# Minibinder design against an HxlR family regulator

Target, an HxlR family transcriptional regulator from Microbacteriaceae (possibly one domain of it): MTITDASARRPATPADLSDTAAGFDACDAPPACDVENSEARIVRDLLSRVGDKWSLLVIRMLHEHAMRFTELHRSIDGISHRMLTQTLRNLERDGLVSRTSYPEIPPRVEYAATDLGRSLALPVLGLVEWASANHASITSARDAFDAARD

Starting binder, 92 residues: GYYQDENGNLSVGHEPLPGESEEEWEARERAIDFYYNAIINIMFAESFEELEKARAEFLKAVAASPALKKVLTKKVRDRFQKEVDIQAENLQ

Computed backbone of the complex, before any changes:
């Protein structure tokens, strides 16, 4: 059971900023324009996660093996302790990371990518490869755009 | 202290502190790891019952372990309590 349209109520969230490919821009109106489509909401949340560099870095670090909080913090340059706590909670809530507690003294907690989280790593790596292969073209376009605005 | 940053965050560091053995460094890392996992449980508790359970589990573990008490001093435990108070206020 991966996705269930179990909710009869759509959140009356002001973030009816839907982000599916089709027709979402027409829905700037009040929350009553909310689309009752749990799949579209889940897709938007995941795409937001992909846009969050800390989430991507955590998933990448956990791709090969489980790690403790302190190991992750040392491995991800520049992440604050608070940002890592938030990122891990969000990834756990989304089912992309699992948290396992072992009965040691003190208890040892390890985080690991789930099968779902690992499956996200492949699309993300593809985006990175695309960006690497196309960065010169992107840079040229950016430079041309910036020059035209002056 | 040596293993706290300027914002009071506990840090394992990239090497043992002056005079710290490898075994002591490993013990400190485990205590700090335990602390931040306890912080996660506090910050994301969704009810007063969950919050109290997470708080009690942390304090019980520290009280039962001289090794944890050495690293998770009263100053650190006071900081933990501040996070508990913040979350309690959020849940009201």
């Amino acid at each position: 059971m991966t996705i269930t349209d179990a909710s009869a109520r759509r959140p009356a969230t002001p973030a009816d900023l839907s982000d599916t490919a089709a027709g979402f821009d027409a829905c700037d109106a009040p929350p009553a324009c909310d689309v009752e489509n749990s799949e579209a909401r889940i897709v938007r949340d995941l795409l937001s996660r992909v846009g969050d560099k800390w989430s991507l870095l955590v998933i990448r670090m956990l791709h090969e093996h489980a790690m403790r909080f302190t190991e992750l913090h040392r491995s991800i340059d520049g992440i604050s302790h608070r940002m890592l706590t938030q990122t891990l909670r969000n990834l756990e809530r989304d089912g992309l990371v699992s948290r396992t507690s072992y009965p040691e003294i003190p208890p040892r907690v390890e985080y690991a990518a789930t099968d779902l989280g690992r499956s996200l790593a492949l699309p993300v790596l593809g985006l990175v490869e695309w960006a690497s292969a196309n960065h010169a073209s992107i840079t040229s376009a950016r430079d041309a755009f910036d020059a035209a605005r002056d | 202290g040596y293993y706290q940053d300027e914002n009071g965050n506990l840090s394992v560091g990239h090497e043992p502190l002056p005079g710290e053995s490898e075994e002591e460094w490993e013990a400190r890392e485990r205590a700090i790891d335990f602390y931040y996992n306890a912080i996660i449980n506090i910050m994301f508790a969704e009810s007063f019952e969950e919050l109290e359970k997470a708080r009690a589990e942390f304090l019980k573990a520290v009280a039962a372990s001289p090794a944890l008490k050495k690293v998770l001093t009263k100053k650190v435990r006071d900081r933990f309590q501040k996070e508990v108070d913040i979350q309690a206020e959020n849940l009201q």

## The site

The target presents a surface rich in arginine. Its helices supply F69, T70 and R74 on one side and H81, R82, T85, Q86 and R89 on the other. R99, V109 and Y111 lie on strands, while R68, P106 and P107 lie in loops. The binder meets this surface mainly with helix 1.

All structures here are computed, and each change in binding is a model's estimate of interface quality, not a measurement. Each candidate is built from and compared with the parent, the best design so far. Substitutions always refer to the binder.

## Helix 1 and the target's proline loop

R30S, D33N and F34V together are predicted to weaken binding greatly. In the parent, binder R30 and F34 rest on the target's proline loop, while binder D33 hydrogen bonds to target T70 and to the backbone of F69 and T70. The candidate has no reliable pose. Asparagine removes a charge well suited to backbone NH groups, but the three effects cannot be separated.

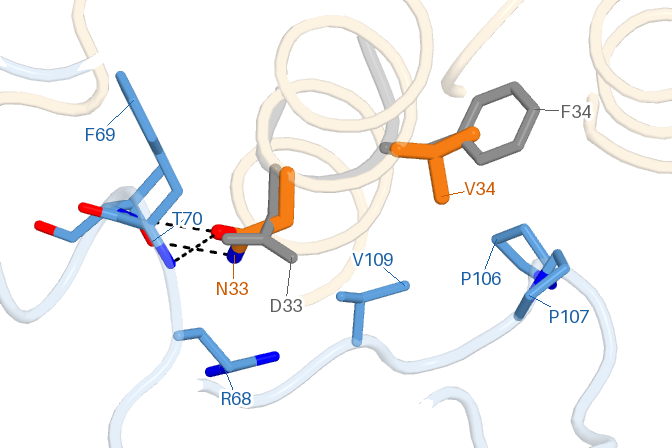
D33N and F34V near target R68, F69, T70, P106 and P107, with old side chains gray, new ones orange and target residues blue. The close-ups each come from a single predicted structure, whose polar contacts are dashed; some don't hold up in repeat predictions, and the text doesn't count them.

For F34Y, Y36I and N41E, the predicted effect is strongly negative. The parent's Y36 lies against target F69 and H81, and its N41 hydrogen bonds to target R99. Isoleucine may fit poorly where a flat ring sat, though the model cannot place this candidate well enough to tell.

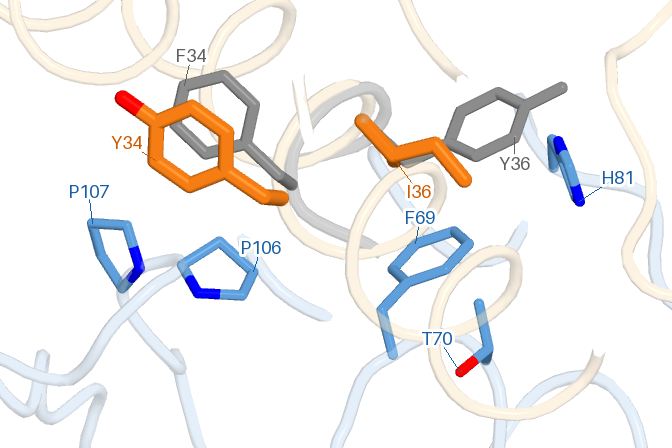
Y36I and F34Y beside target F69, T70, H81, P106 and P107.

Pairing Y36M with N41E is also predicted to weaken binding sharply. Again the pose is uncertain, this time with binder F34 intact. Glutamate might seem a natural partner for target R99, but both candidates carrying it also lose the ring at binder position 36, so either change could be responsible.

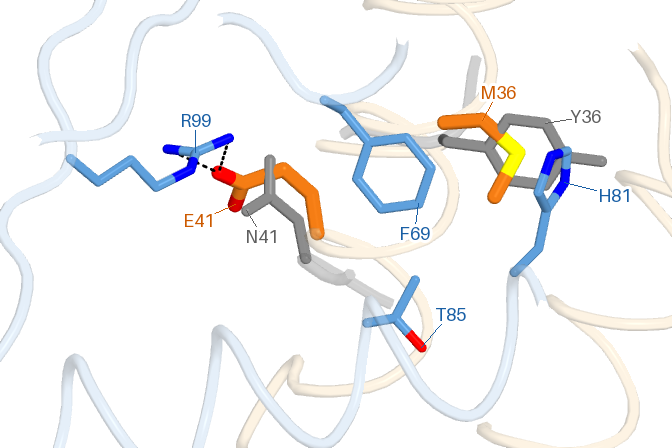
Y36M and N41E with target F69, H81, T85 and R99.

R30K with L68K has a large negative predicted effect. Binder R30 and L68, the latter on helix 3, both touch target P106 in the parent, and no dependable arrangement emerges for the lysines. The added positive charge may be unwelcome near so many arginines.

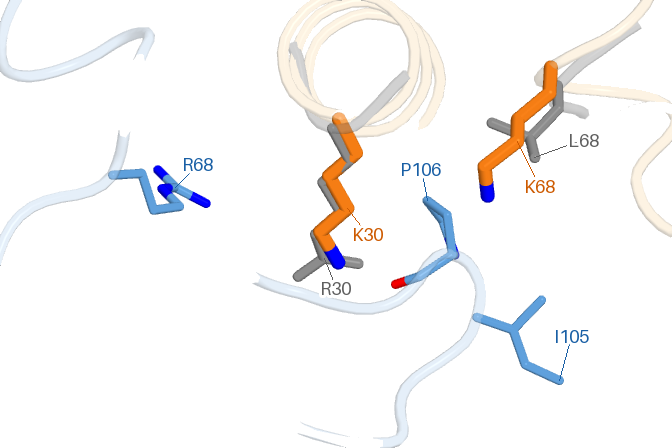
R30K and L68K laid onto the parent's pose, near target R68, I105 and P106.

## Around target T70 and R89

D33Y alone is predicted to weaken binding. The binder adopts a different pose, with Y33 against target H63 and A121 instead of R68, F69 and T70. This suggests that the small carboxylate holds helix 1 in place through hydrogen bonds that a bulky ring cannot reproduce.

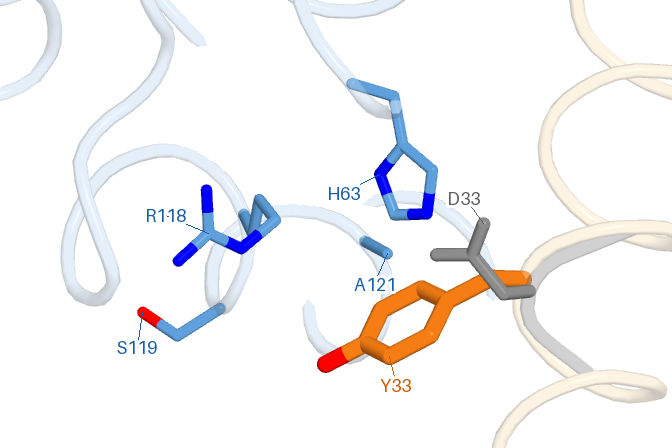
D33Y near target H63, R118, S119 and A121, with the old binder laid onto the new pose.

I32T and L68P leave predicted binding essentially unchanged, and the parent stays. Threonine settles against target T70, which isoleucine only grazed, while proline gives up steady contact with target P106. Binder V12 also leaves target T70, and binder E46 loses its salt bridge to target R89. These contacts may be dispensable, or their loss may be offset.

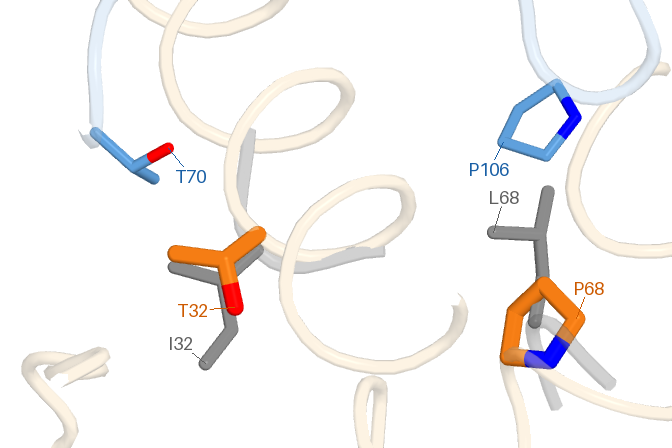
I32T and L68P with target T70 and P106.

The predicted effect of I32L, D33E and L68K is negative. No trustworthy pose shows what replaces the parent's contacts with target T70 and P106. Glutamate keeps the charge of binder D33, but its extra carbon could misplace the hydrogen bonds; the other substitutions may contribute too.

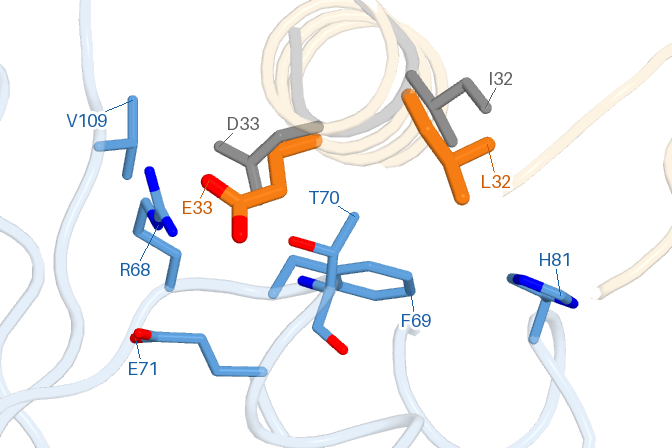
D33E and I32L laid onto the parent's pose, among target R68, F69, T70, E71, H81 and V109.

Combining I32T with M43F is predicted to weaken binding. Binder T32 again meets target T70. Where M43 only brushed target R82 and T85, F43 lies against R89 and makes a hydrogen bond to it involving the backbone. Binder F44 trades target Q86 for E92, and the salt bridge from binder E46 disappears. Other packing is gained, so the contacts do not clearly explain the decline.

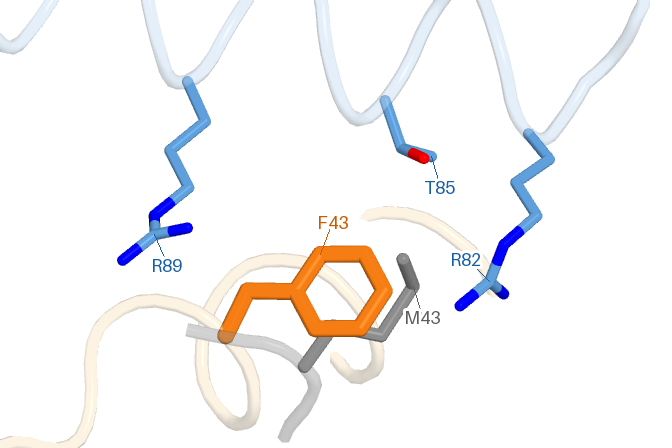
M43F beside target R82, T85 and R89.

E29R plus E46M gives a negative predicted effect. The parent's E29 forms salt bridges with target R68 and R74, and its E46 with target R89. The candidate's placement is unresolved, but removing both acids and pointing an arginine at arginines plausibly turns attraction into repulsion.

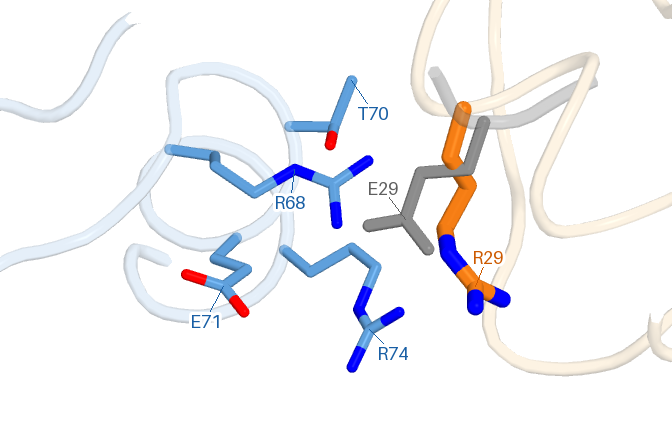
E29R among target R68, T70, E71 and R74.

## The target's strands and neighboring helix

H14E with N37D is predicted to strengthen binding, and this candidate becomes the parent. Binder N37 hydrogen bonded to target R99 and Y111; D37 forms a salt bridge with R99 and stays against V109. Binder loop residue 14 goes from skimming target R74 to no steady contact. Salt bridges also appear from binder R30 to target E104 and from binder D33 to target R68, while binder N41 lets go of R99. Charge pairing at position 37 is a likely explanation, although neither substitution is tested alone.

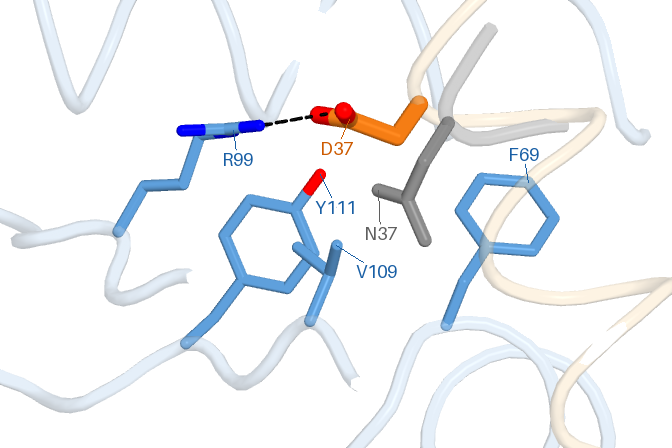
N37D with target F69, R99, V109 and Y111.

On its own, R30M has a positive predicted effect and is carried forward. Arginine paired with target E104 and lay against target R108; methionine lies against target R68 and R108. The gain comes despite losing that salt bridge and the contact between binder L68 and target P106. A long, neutral side chain may pack along the arginines without repelling them.

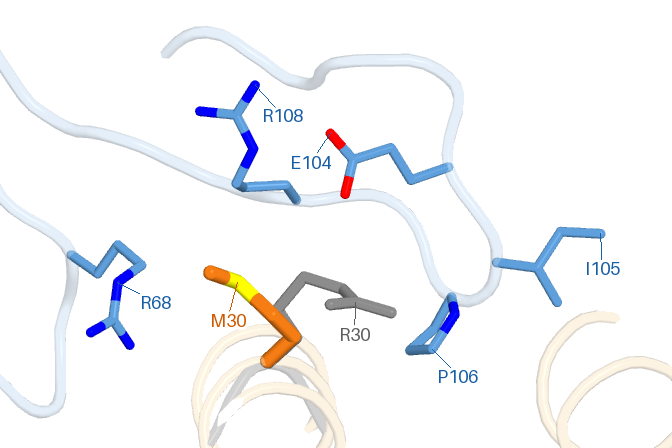
R30M near target R68, E104, I105, P106 and R108.

N9Y, A31F and F44Y are together predicted to weaken binding. Binder Y9 keeps the asparagine's contact with target H81, and F31 reaches target P106, which alanine hardly touched. Binder Y44 retains target R89 but loses Q86. The pose shifts and binder M30 leaves target R68, so the added bulk may displace the helix, though no single substitution can be blamed.

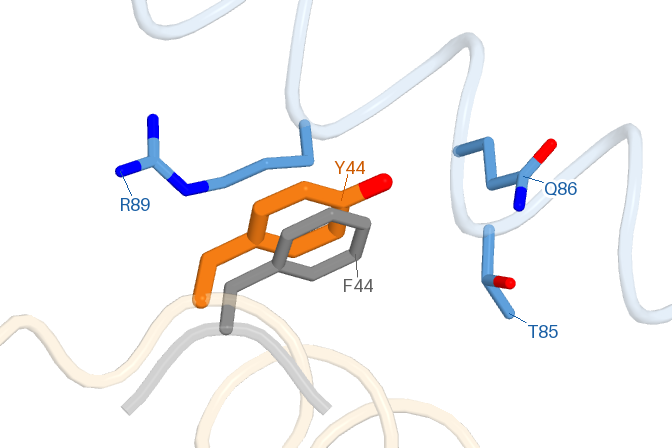
F44Y beside target T85, Q86 and R89.

## The patch from target R68 to H81

For E29S with D33E, the model predicts much weaker binding. In the parent both acids form salt bridges with target R68, and E29 also reaches target R74. The candidate finds no convincing pose. Serine lacks that charge and reach, while glutamate may overshoot the hydrogen bond partners at target F69 and T70.

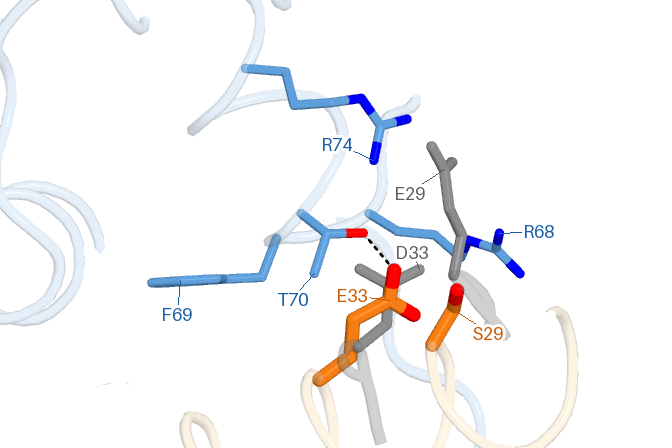
D33E and E29S with target R68, F69, T70 and R74.

L10M and Y36D have a strongly negative predicted effect. Binder L10 meets target H81 through a backbone hydrogen bond, which methionine could in principle keep, whereas aspartate cannot cover target F69 and H81 as tyrosine does. With the pose in doubt, the lost ring is only a suspect, but one consistent with the isoleucine and methionine candidates.

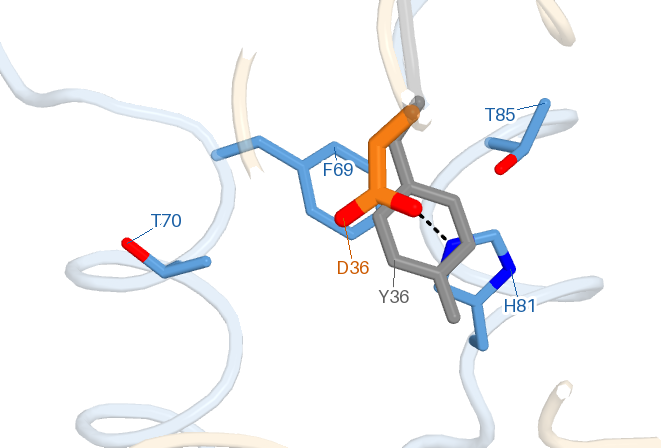
Y36D near target F69, T70, H81 and T85.

The set S11V, I40A and F48L is predicted to strengthen binding and becomes the parent. Binder V11 packs against target H81, which serine scarcely reached. Alanine at position 40 keeps target R89 but gives up T85, and position 48, on helix 2, makes no steady contact before or after. The pose shifts: binder V12 meets target H73, and binder V12 and G13 gain backbone hydrogen bonds with target H81 and R74, while binder E29 and M30 lose contacts with target R68. A smaller residue at 40 and a more hydrophobic one at 11 may let the loop seat closer, but their shares are unknown.

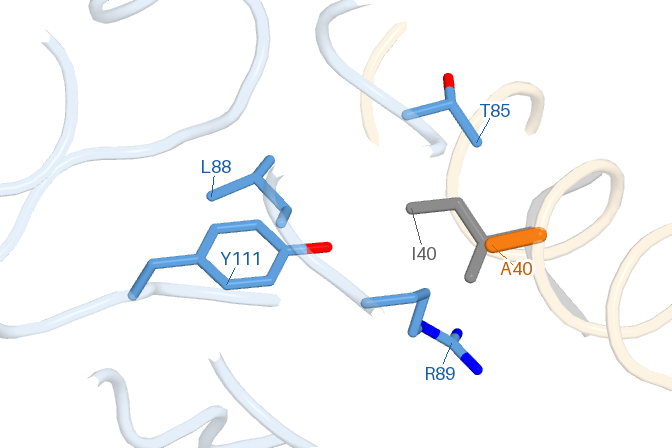
I40A with target T85, L88, R89 and Y111.

D33F with L68F is predicted to weaken binding severely. The model cannot position this binder with confidence. Phenylalanine offers neither the salt bridge of binder D33 to target R68 nor its hydrogen bonds at F69 and T70, echoing the tyrosine result. The effect of another ring near target P106 cannot be separated out.

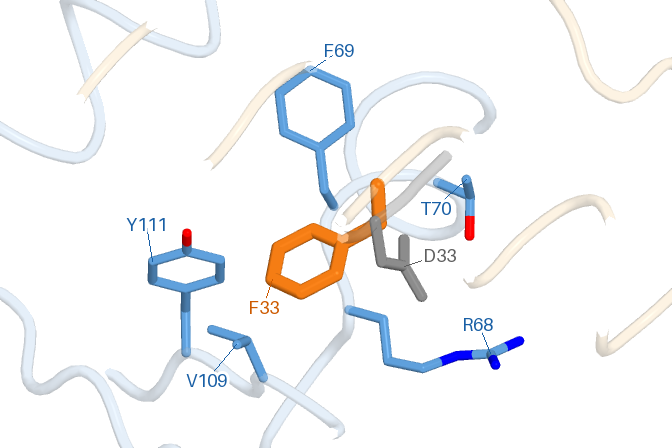
D33F laid onto the parent's pose, among target R68, F69, T70, V109 and Y111.

## The resulting design

The best design carries S11V, H14E, R30M, N37D, I40A and F48L. It is predicted to bind far more strongly than the starting binder, with a confidently modelled interface.

Its sequence: GYYQDENGNLVVGEEPLPGESEEEWEAREMAIDFYYDAIANIMFAESLEELEKARAEFLKAVAASPALKKVLTKKVRDRFQKEVDIQAENLQ

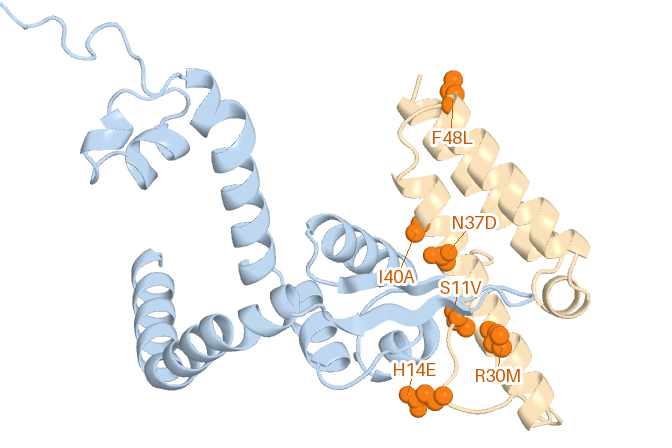
The whole final complex, with the target pale blue, the binder pale orange and side chains that differ from the start as orange spheres.

## What the target wants

The predictions favor acids on helix 1 facing the target's arginines. Binder D33 has the clearest support: it pairs with target R68 and hydrogen bonds at F69 and T70, and every candidate replacing it fares worse. In the final model, binder E26 pairs with target R68, E29 with R74, and D37 with R89 and R99. At binder position 30, neutral methionine is preferred to arginine.

Packing comes from binder Y36 against target F69 and H81, F34 against P107, and F44 against Q86, R89 and N90. The favored design also has a small residue at 40 and a hydrophobic loop at 10 to 12 lying along target H73, R74 and H81. These preferences rest on combined substitutions and are less certain.

The predictions argue against rings at binder position 33 and, more tentatively, against lengthening or neutralizing that aspartate, removing the ring at 36, adding bulk at 31 or 43, or bringing more positive charge to this already basic surface.